A binding site made mostly of beta strands poses an awkward chemical problem when those strands mix threonines and asparagines with charged and greasy side chains. A binder has to cover the greasy parts while compensating every polar group it takes away from water. Here the site belongs to a DUF3019 domain-containing protein from Thalassotalea, and the binder is an antibody Fv. Every structure and every statement about binding below comes from computational prediction, with nothing measured.

The target, possibly a single domain of the protein: MRFKLGVKRWLLIAGILSQPLVNAQEVVLNISPTICIVNKMGEPCTMTVNVNWQTPNAGNYCLYQDAEQLTCWQNTASIATRLNIHLQQNMMFSLRDQETILAQKQIRVNASAPRKFRRKLRAQWSVF

The starting antibody: VH: QVQLQQPGAELVKPGASVKLSCKASGYDFEYDATHWVKQRPGHGLEWIGEIVVYEDFINYNEKIQKKATLTADKSSSTAFMQLSSLTSEDSAVYYCARTSFYDPVFVWGAGTTVTVSS VL: DILLTQSPAILSVSPGERVSFSCRASQSVGSFLHWYQQRTNGSPRLLIKYGTTLESGIPSRFSGSGSGTDFTLSINSVESEDIANYYCQQILITPLTFGSGTKLEIK

The predicted pose of the binder on its target:
Amino acid sequence: MRFKLGVKRWLLIAGILSQPLVNAQEVVLNISPTICIVNKMGEPCTMTVNVNWQTPNAGNYCLYQDAEQLTCWQNTASIATRLNIHLQQNMMFSLRDQETILAQKQIRVNASAPRKFRRKLRAQWSVF
Amino acid sequence: QVQLQQPGAELVKPGASVKLSCKASGYDFEYDATHWVKQRPGHGLEWIGEIVVYEDFINYNEKIQKKATLTADKSSSTAFMQLSSLTSEDSAVYYCARTSFYDPVFVWGAGTTVTVSS
Amino acid sequence: DILLTQSPAILSVSPGERVSFSCRASQSVGSFLHWYQQRTNGSPRLLIKYGTTLESGIPSRFSGSGSGTDFTLSINSVESEDIANYYCQQILITPLTFGSGTKLEIK
């Protein structure tokens, strides 16, 4: 479930030092599922998502849905929680340090067939 | 019709364990969350955790001493909560409740009253 | 964790009066707040979901208002059967939390 970005992002060209940033960690934000299914476009979509994030250092971070602050954590370096969300359209979720976006993930709204297909779209294997 | 069946009462001795059951009917038990809630006399309602069989997912309230172990049996549509090392502080009514993936509103069982005799 | 503060702790009113129950969240929960009634020896009964939506089968004298951090449950004409404890619940984010409750007493 946790997404890990491409590898060698933390390259340092050290002229004399052999201290690579092997302990440097990327900011990771995973939200699943990433698709909310409605019967008809324009209807509100409510969904439970799993949220996991990790930062290199403990800090004060907030999760936003577009411009709306959903929740915050103080002095925290990682979280795993469940969150309920409402969407009427595709929306960007972002982990922020104050106004600085550290990571983001889009959740989309799709129209589809009756609700029985949504069970195949639940958190562990989201498609569409 | 969504229903959650719980035994009415359990009398247990201090230091023992008890396994509480919550039998679901009227919905697809595998895909929905089963929650557990504690209510002590004179205290409010306290969320213990949730289990979702399909996701192989268990989530506990981290602020509460870990007395509970959540399990489920898909074939019988039954959720379980085992409480261990019981003390008088564990005497309470324990509710199970259901939420669906798309409608996070609790549907409650009738509750099991656990009495820990000292 | 999101703290829900209910006030007052006890409401004591005569039949037919209007009453209001307050629930304040320590941070916004959007519309993810539910109201429950619990009679003595009963399980919680859903009254209002998502802050404002009256649950099917609940008398129309009950209503809910608010969003974000401030929520109100109202009974426009209290009846003797309304003697109970009333709880709010946030369901935005785990751990799920409940208010401490308001006890309604009828004189």

Residues are numbered sequentially along each chain, without an antibody numbering scheme. Each step mutates the reference, meaning the best design so far, and is compared with it. Mutations come in pairs, so explanations are inferences about a shared result.

Q: What happens with F to Y at heavy position 57 and F to M at heavy position 101?

A: Predicted binding is stronger, and this becomes the reference. In CDR-H3, F101 lay against target P33, M47 and R122. M101 keeps P33, reaches target W125 and hydrogen-bonds through its backbone to target T48. A flexible side chain may let the loop settle closer to that strand. In CDR-H2, Y57 rests on target R82 as the phenylalanine did.

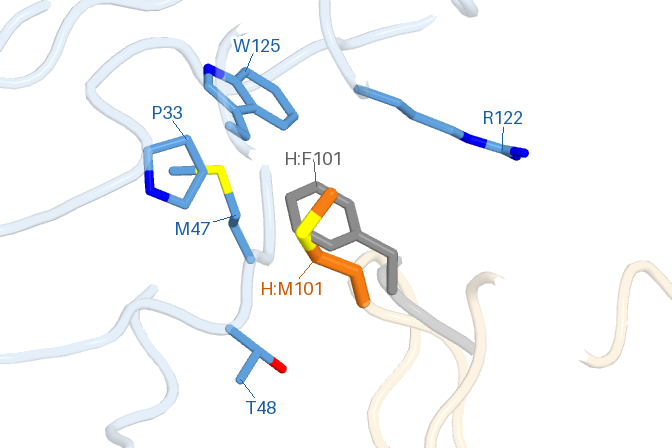
Heavy F to M at position 101 near target P33, M47 and T48, with the old side chain gray, the new one orange and target residues blue. Here and below, any dashes link polar atoms that lie close in one sampled model; some don't hold up in repeat predictions, and the text doesn't count them.

Q: How about P to F at heavy position 104, with G to K at light position 30?

A: The pair comes out far behind in the prediction and is dropped. Light K30, in CDR-L1, forms a salt bridge with target E68 where glycine had no lasting contact. Heavy P104, in CDR-H3, sat against target T46 and N84, and phenylalanine spreads onto M47 and T48 too. But the antibody shifts, and heavy M101 loses target P33 and a hydrogen bond to T48. The ring may demand too much room.

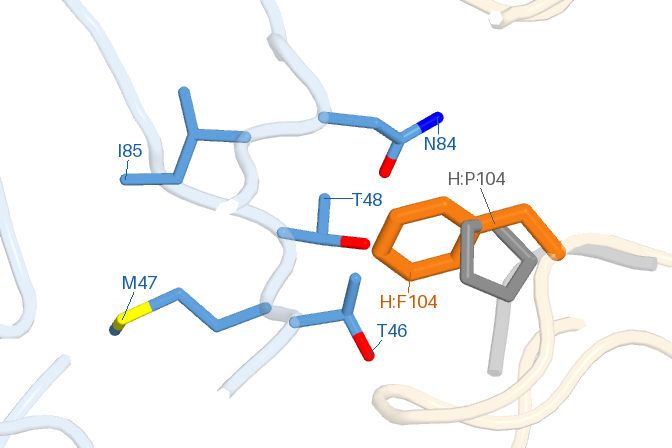
Heavy P to F at position 104, beside target T46, M47, T48 and N84.

Q: What comes of D to T at heavy position 28 and I to T at light position 93?

A: Predicted affinity decreases, so the reference stays. Heavy position 28, in CDR-H1, has no stable contact in either design. Light I93, in CDR-L3, covered target W73, T81 and L83. Threonine instead hydrogen-bonds to target T81 and the R82 backbone, which seems a poor trade for that nonpolar cover.

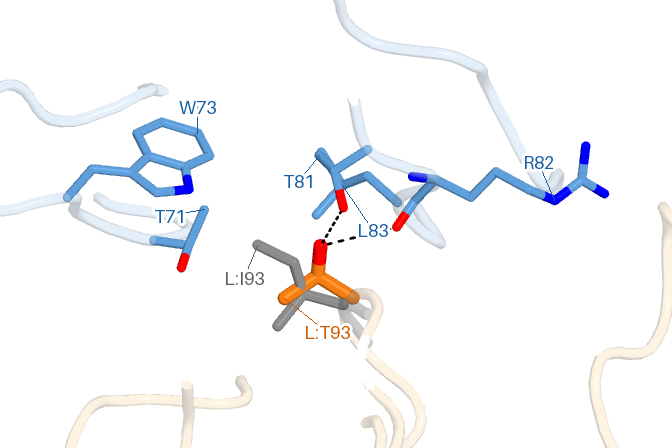
Light I to T at position 93, with target W73, T81, R82 and L83.

Q: And Y to F at heavy position 54, with P to L at heavy position 104?

A: This is predicted to weaken binding greatly, and neither mutation is kept. Position 54, in CDR-H2, loses its contact with target A123. L104 still meets target T46 and N84, yet heavy M101 lets go of target P33 and its hydrogen bonds to T48. Proline restricts the backbone, so it may be holding CDR-H3 in shape.

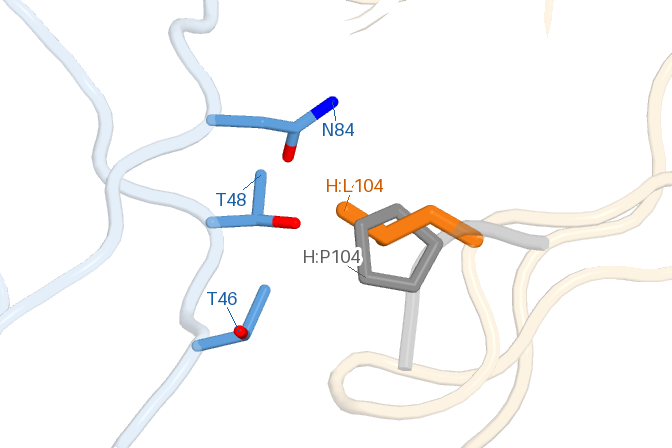
Heavy P to L at position 104, facing target T46, T48 and N84.

Q: What do V to I at light position 29 and G to K at light position 30 do?

A: They come out ahead in the prediction and join the reference. I29 stays clear of the target, like the valine before it. K30 turns an idle position into a salt bridge with target E68 and a hydrogen bond to Q65, a natural role for a long, positive side chain. Light Q27 also gains a hydrogen bond to the target L70 backbone. Lysine was part of the second step too, which suggests that heavy F104 was the trouble there.

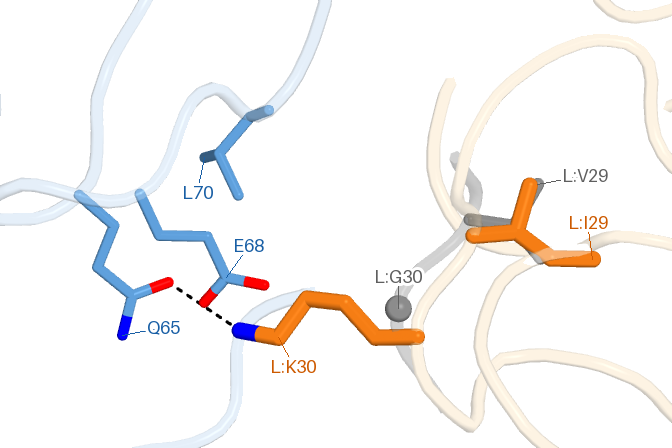
Light G to K at position 30 and V to I at position 29, near target Q65, E68 and L70.

Q: What follows from Y to R at heavy position 102 and P to N at heavy position 104?

A: Predicted binding is much weaker, and both are discarded. Y102, in CDR-H3, lay against target M47 and R122, whereas arginine hydrogen-bonds to the target I37 backbone. N104 adds hydrogen bonds to target T48 and N84 but leaves T46. These polar contacts apparently cannot replace the tyrosine's broad surface and the proline's rigidity.

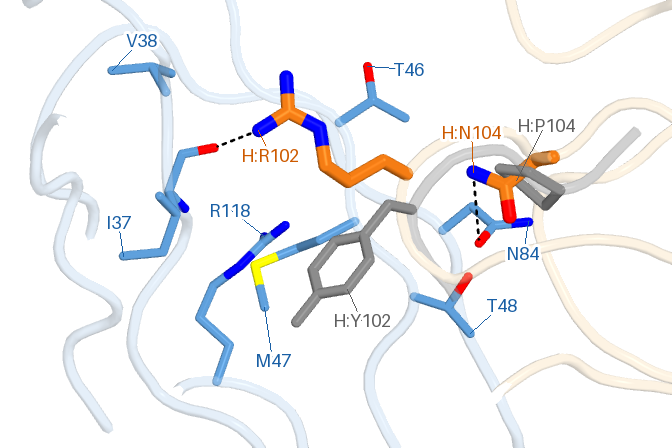
Heavy Y to R at position 102 and P to N at position 104, with target I37, T46, M47, T48 and N84.

Q: How does the design fare with D to N at heavy position 28 and I to D at light position 93?

A: It falls far behind in the prediction and is set aside. The complex cannot be modelled with confidence, so no new contacts can be read. Heavy D28 had no persistent partner, while light I93 lay against target T81 and L83. Putting a charge against that leucine is a plausible cause.

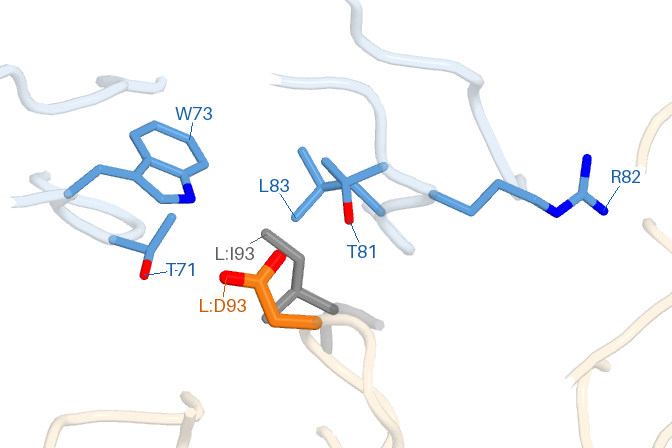
Light I to D at position 93, with the variant laid onto the reference pose near target T81 and L83.

Q: What about S to L at light position 28 and F to Y at light position 32?

A: Predicted affinity decreases sharply, leaving the reference in place. Of these CDR-L1 positions, 28 only grazes target L70 with either residue. F32 lay across target N84, I85 and H86, but tyrosine retains only N84, and neighboring light S31 loses its hydrogen bond to target H86. The added hydroxyl may not fit there.

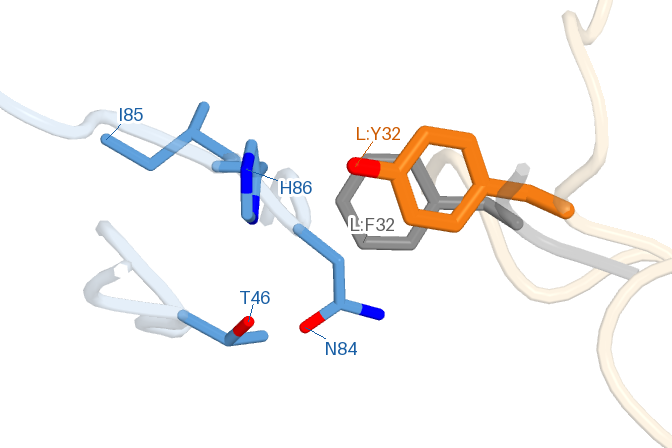
Light F to Y at position 32, alongside target N84, I85 and H86.

Q: Where do Y to Q at heavy position 102 and Q to T at light position 27 lead?

A: The variant comes out behind in the prediction and goes no further. Heavy Q102 keeps target M47 and hydrogen-bonds to the I37 backbone, but gives up R122. Light Q27, in CDR-L1, hydrogen-bonded to target T71 and the L70 backbone, and threonine, probably too short, reaches neither. Either loss could matter.

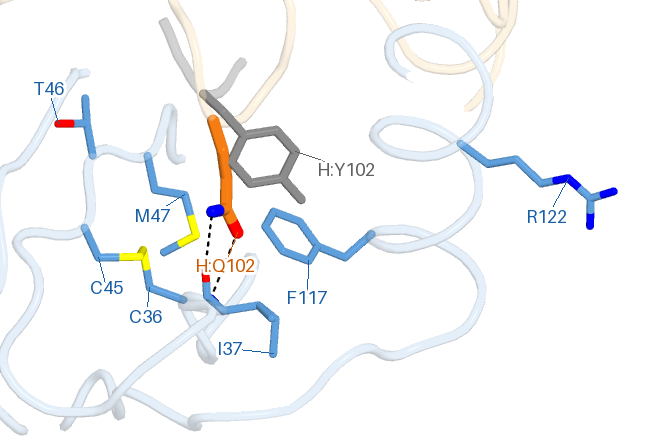
Heavy Y to Q at position 102, among target I37, M47 and R122.

Q: What is the effect of D to G at heavy position 32 and Y to V at light position 50?

A: Predicted binding is about the same, and the reference is retained. Heavy D32, in CDR-H1, only brushed target R122, so glycine has little to lose. Light Y50, in CDR-L2, leaned on target H86, which valine hardly reaches. The antibody repositions, and heavy M101 trades packing against target T48 for M47. Neither original side chain appears essential.

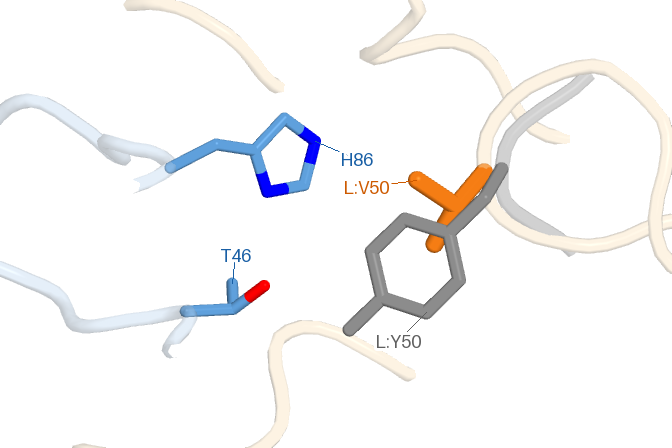
Light Y to V at position 50, near target T46 and H86.

Q: What happens with D to S at heavy position 28 and I to Q at light position 93?

A: The pair is predicted to weaken binding substantially and is not kept. Heavy position 28 again stays off the target. Light Q93 keeps target L83 and hydrogen-bonds to T71, but leaves T81. The binding pose moves, and light L92 loses target L83. Every polar replacement of light I93 has fared worse, though always alongside a mutation of heavy D28.

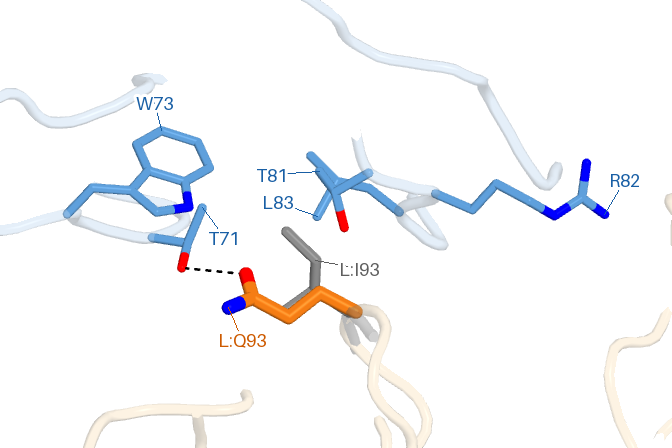
Light I to Q at position 93, with target T71, T81 and L83.

Q: How about G to V at heavy position 26 and V to L at heavy position 53?

A: Predicted affinity increases, making this the new reference. Neither position, in CDR-H1 and CDR-H2 respectively, holds a contact with the target before or after, so direct contacts do not explain the gain. The neighbors do change: heavy V52 now meets target R82, and heavy Y54 touches target P33 and hydrogen-bonds through its backbone to N50. Heavy E55 loses its salt bridge with target R82. The larger side chains may reshape the loops.

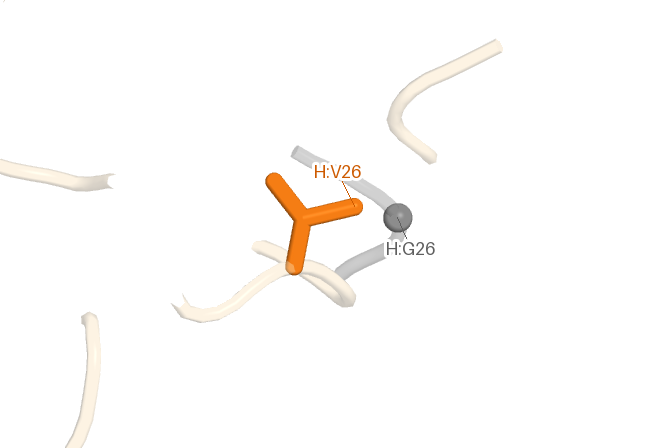
Heavy G to V at position 26, with the old binder laid onto the new pose and no target residue near enough to draw.

Q: And E to N at heavy position 55, with N to L at heavy position 59?

A: Predicted affinity is essentially unchanged, so the reference stands. Within CDR-H2, E55 hydrogen-bonded to target S32 and N50, and the shorter asparagine does not. L59 settles against target T81 and R82, which N59 only skimmed. Heavy V52 and Y54 lose their recent gains, while light T94 adds contacts with target T81 and R82. The changes seem to cancel.

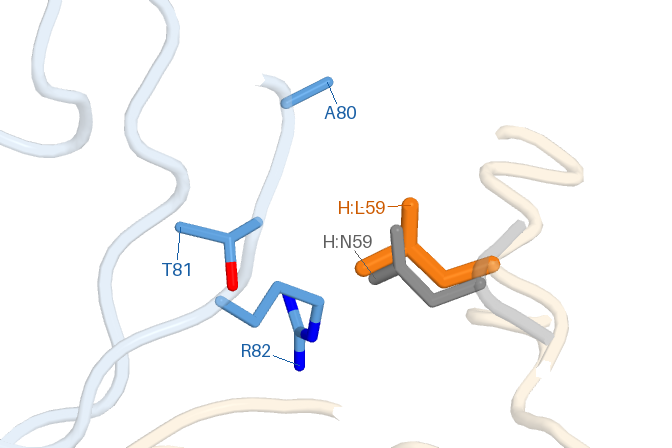
Heavy N to L at position 59, beside target A80, T81 and R82.

Q: What comes of Y to L at heavy position 57 and P to L at heavy position 104?

A: Predicted binding is far weaker, and both are dropped. By now heavy Y57 spans target N50, A80, T81 and R82 and hydrogen-bonds to N52. Leucine, lacking both ring and hydroxyl, just grazes N50. L104 keeps target N84 but not T46, the antibody moves, and heavy Y54 loses target P33 and N50. Both mutations are plausible contributors.

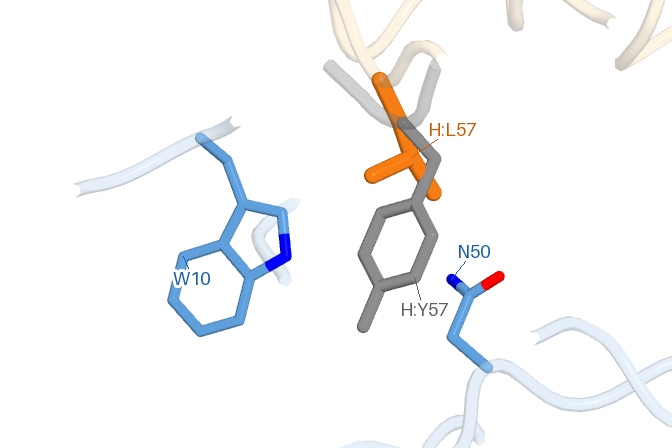
Heavy Y to L at position 57 near target N50, with the old binder laid onto the new pose.

Q: What do M to Y at heavy position 101 and S to I at light position 28 do?

A: They come out far behind in the prediction, and the reference holds. Light position 28 still only skims target L70. Heavy Y101 keeps target P33 and the backbone pairing with T48, but loses M47 and another hydrogen bond to T48. The antibody sits differently, and heavy Y54 parts from target P33 and N50. As with the original phenylalanine, a rigid ring may suit this spot less well than methionine.

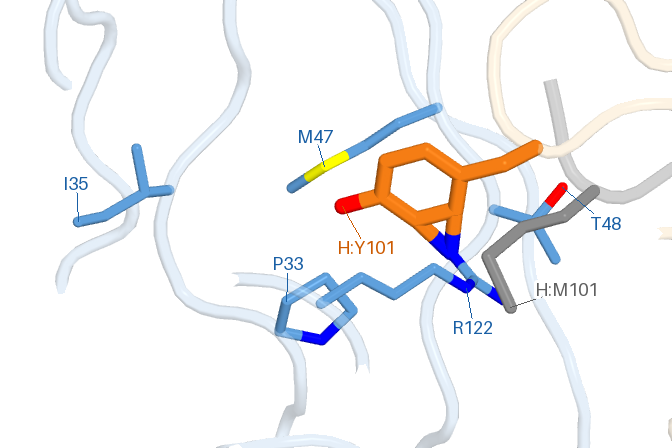
Heavy M to Y at position 101, with target P33, M47 and T48.

The best design overall is the one from the twelfth step, which comes out far ahead of the start in the prediction and has a confidently modelled interface. Its mutations leave heavy V26, L53, Y57 and M101, and light I29 and K30.

Its sequence: VH: QVQLQQPGAELVKPGASVKLSCKASVYDFEYDATHWVKQRPGHGLEWIGEIVLYEDYINYNEKIQKKATLTADKSSSTAFMQLSSLTSEDSAVYYCARTSMYDPVFVWGAGTTVTVSS VL: DILLTQSPAILSVSPGERVSFSCRASQSIKSFLHWYQQRTNGSPRLLIKYGTTLESGIPSRFSGSGSGTDFTLSINSVESEDIANYYCQQILITPLTFGSGTKLEIK

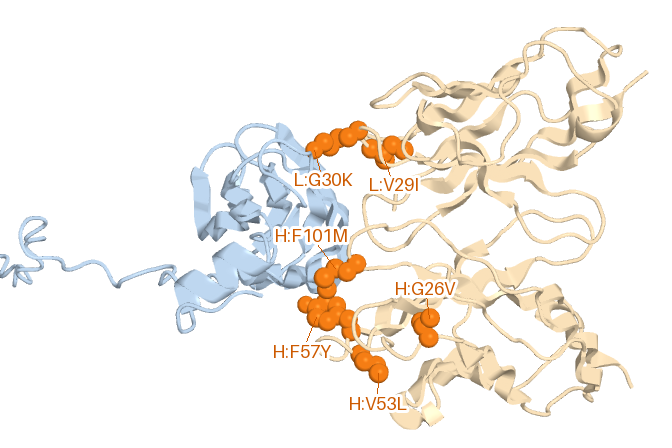
The whole final complex, with the target pale blue, the binder pale orange and side chains that differ from the start as orange spheres.

The predictions favor a binder that pairs its backbone with the target's strands, through heavy M101 at target T48 and light L92 and T94 at target N84 and R82. Around that, they favor a flexible nonpolar side chain at heavy 101 for target P33 and M47, proline at heavy 104, and tyrosines at heavy 57 and 102. On the light chain, they favor phenylalanine at 32 against target N84 to H86 and isoleucine at 93 against target T81 and L83. The favored polar partners include heavy E50 for target R82, light K30 for target E68 and Q65, and light Q27 for target T71. Heavy V26 and L53 appear to help indirectly, as a pair.

With the caveat that no mutation was tried alone, the predictions argue against replacing heavy P104, putting a ring at heavy 101, adding a hydroxyl to light F32 or making light 93 polar. Above all, they disfavor trading well-fitted nonpolar contact for extra hydrogen bonds.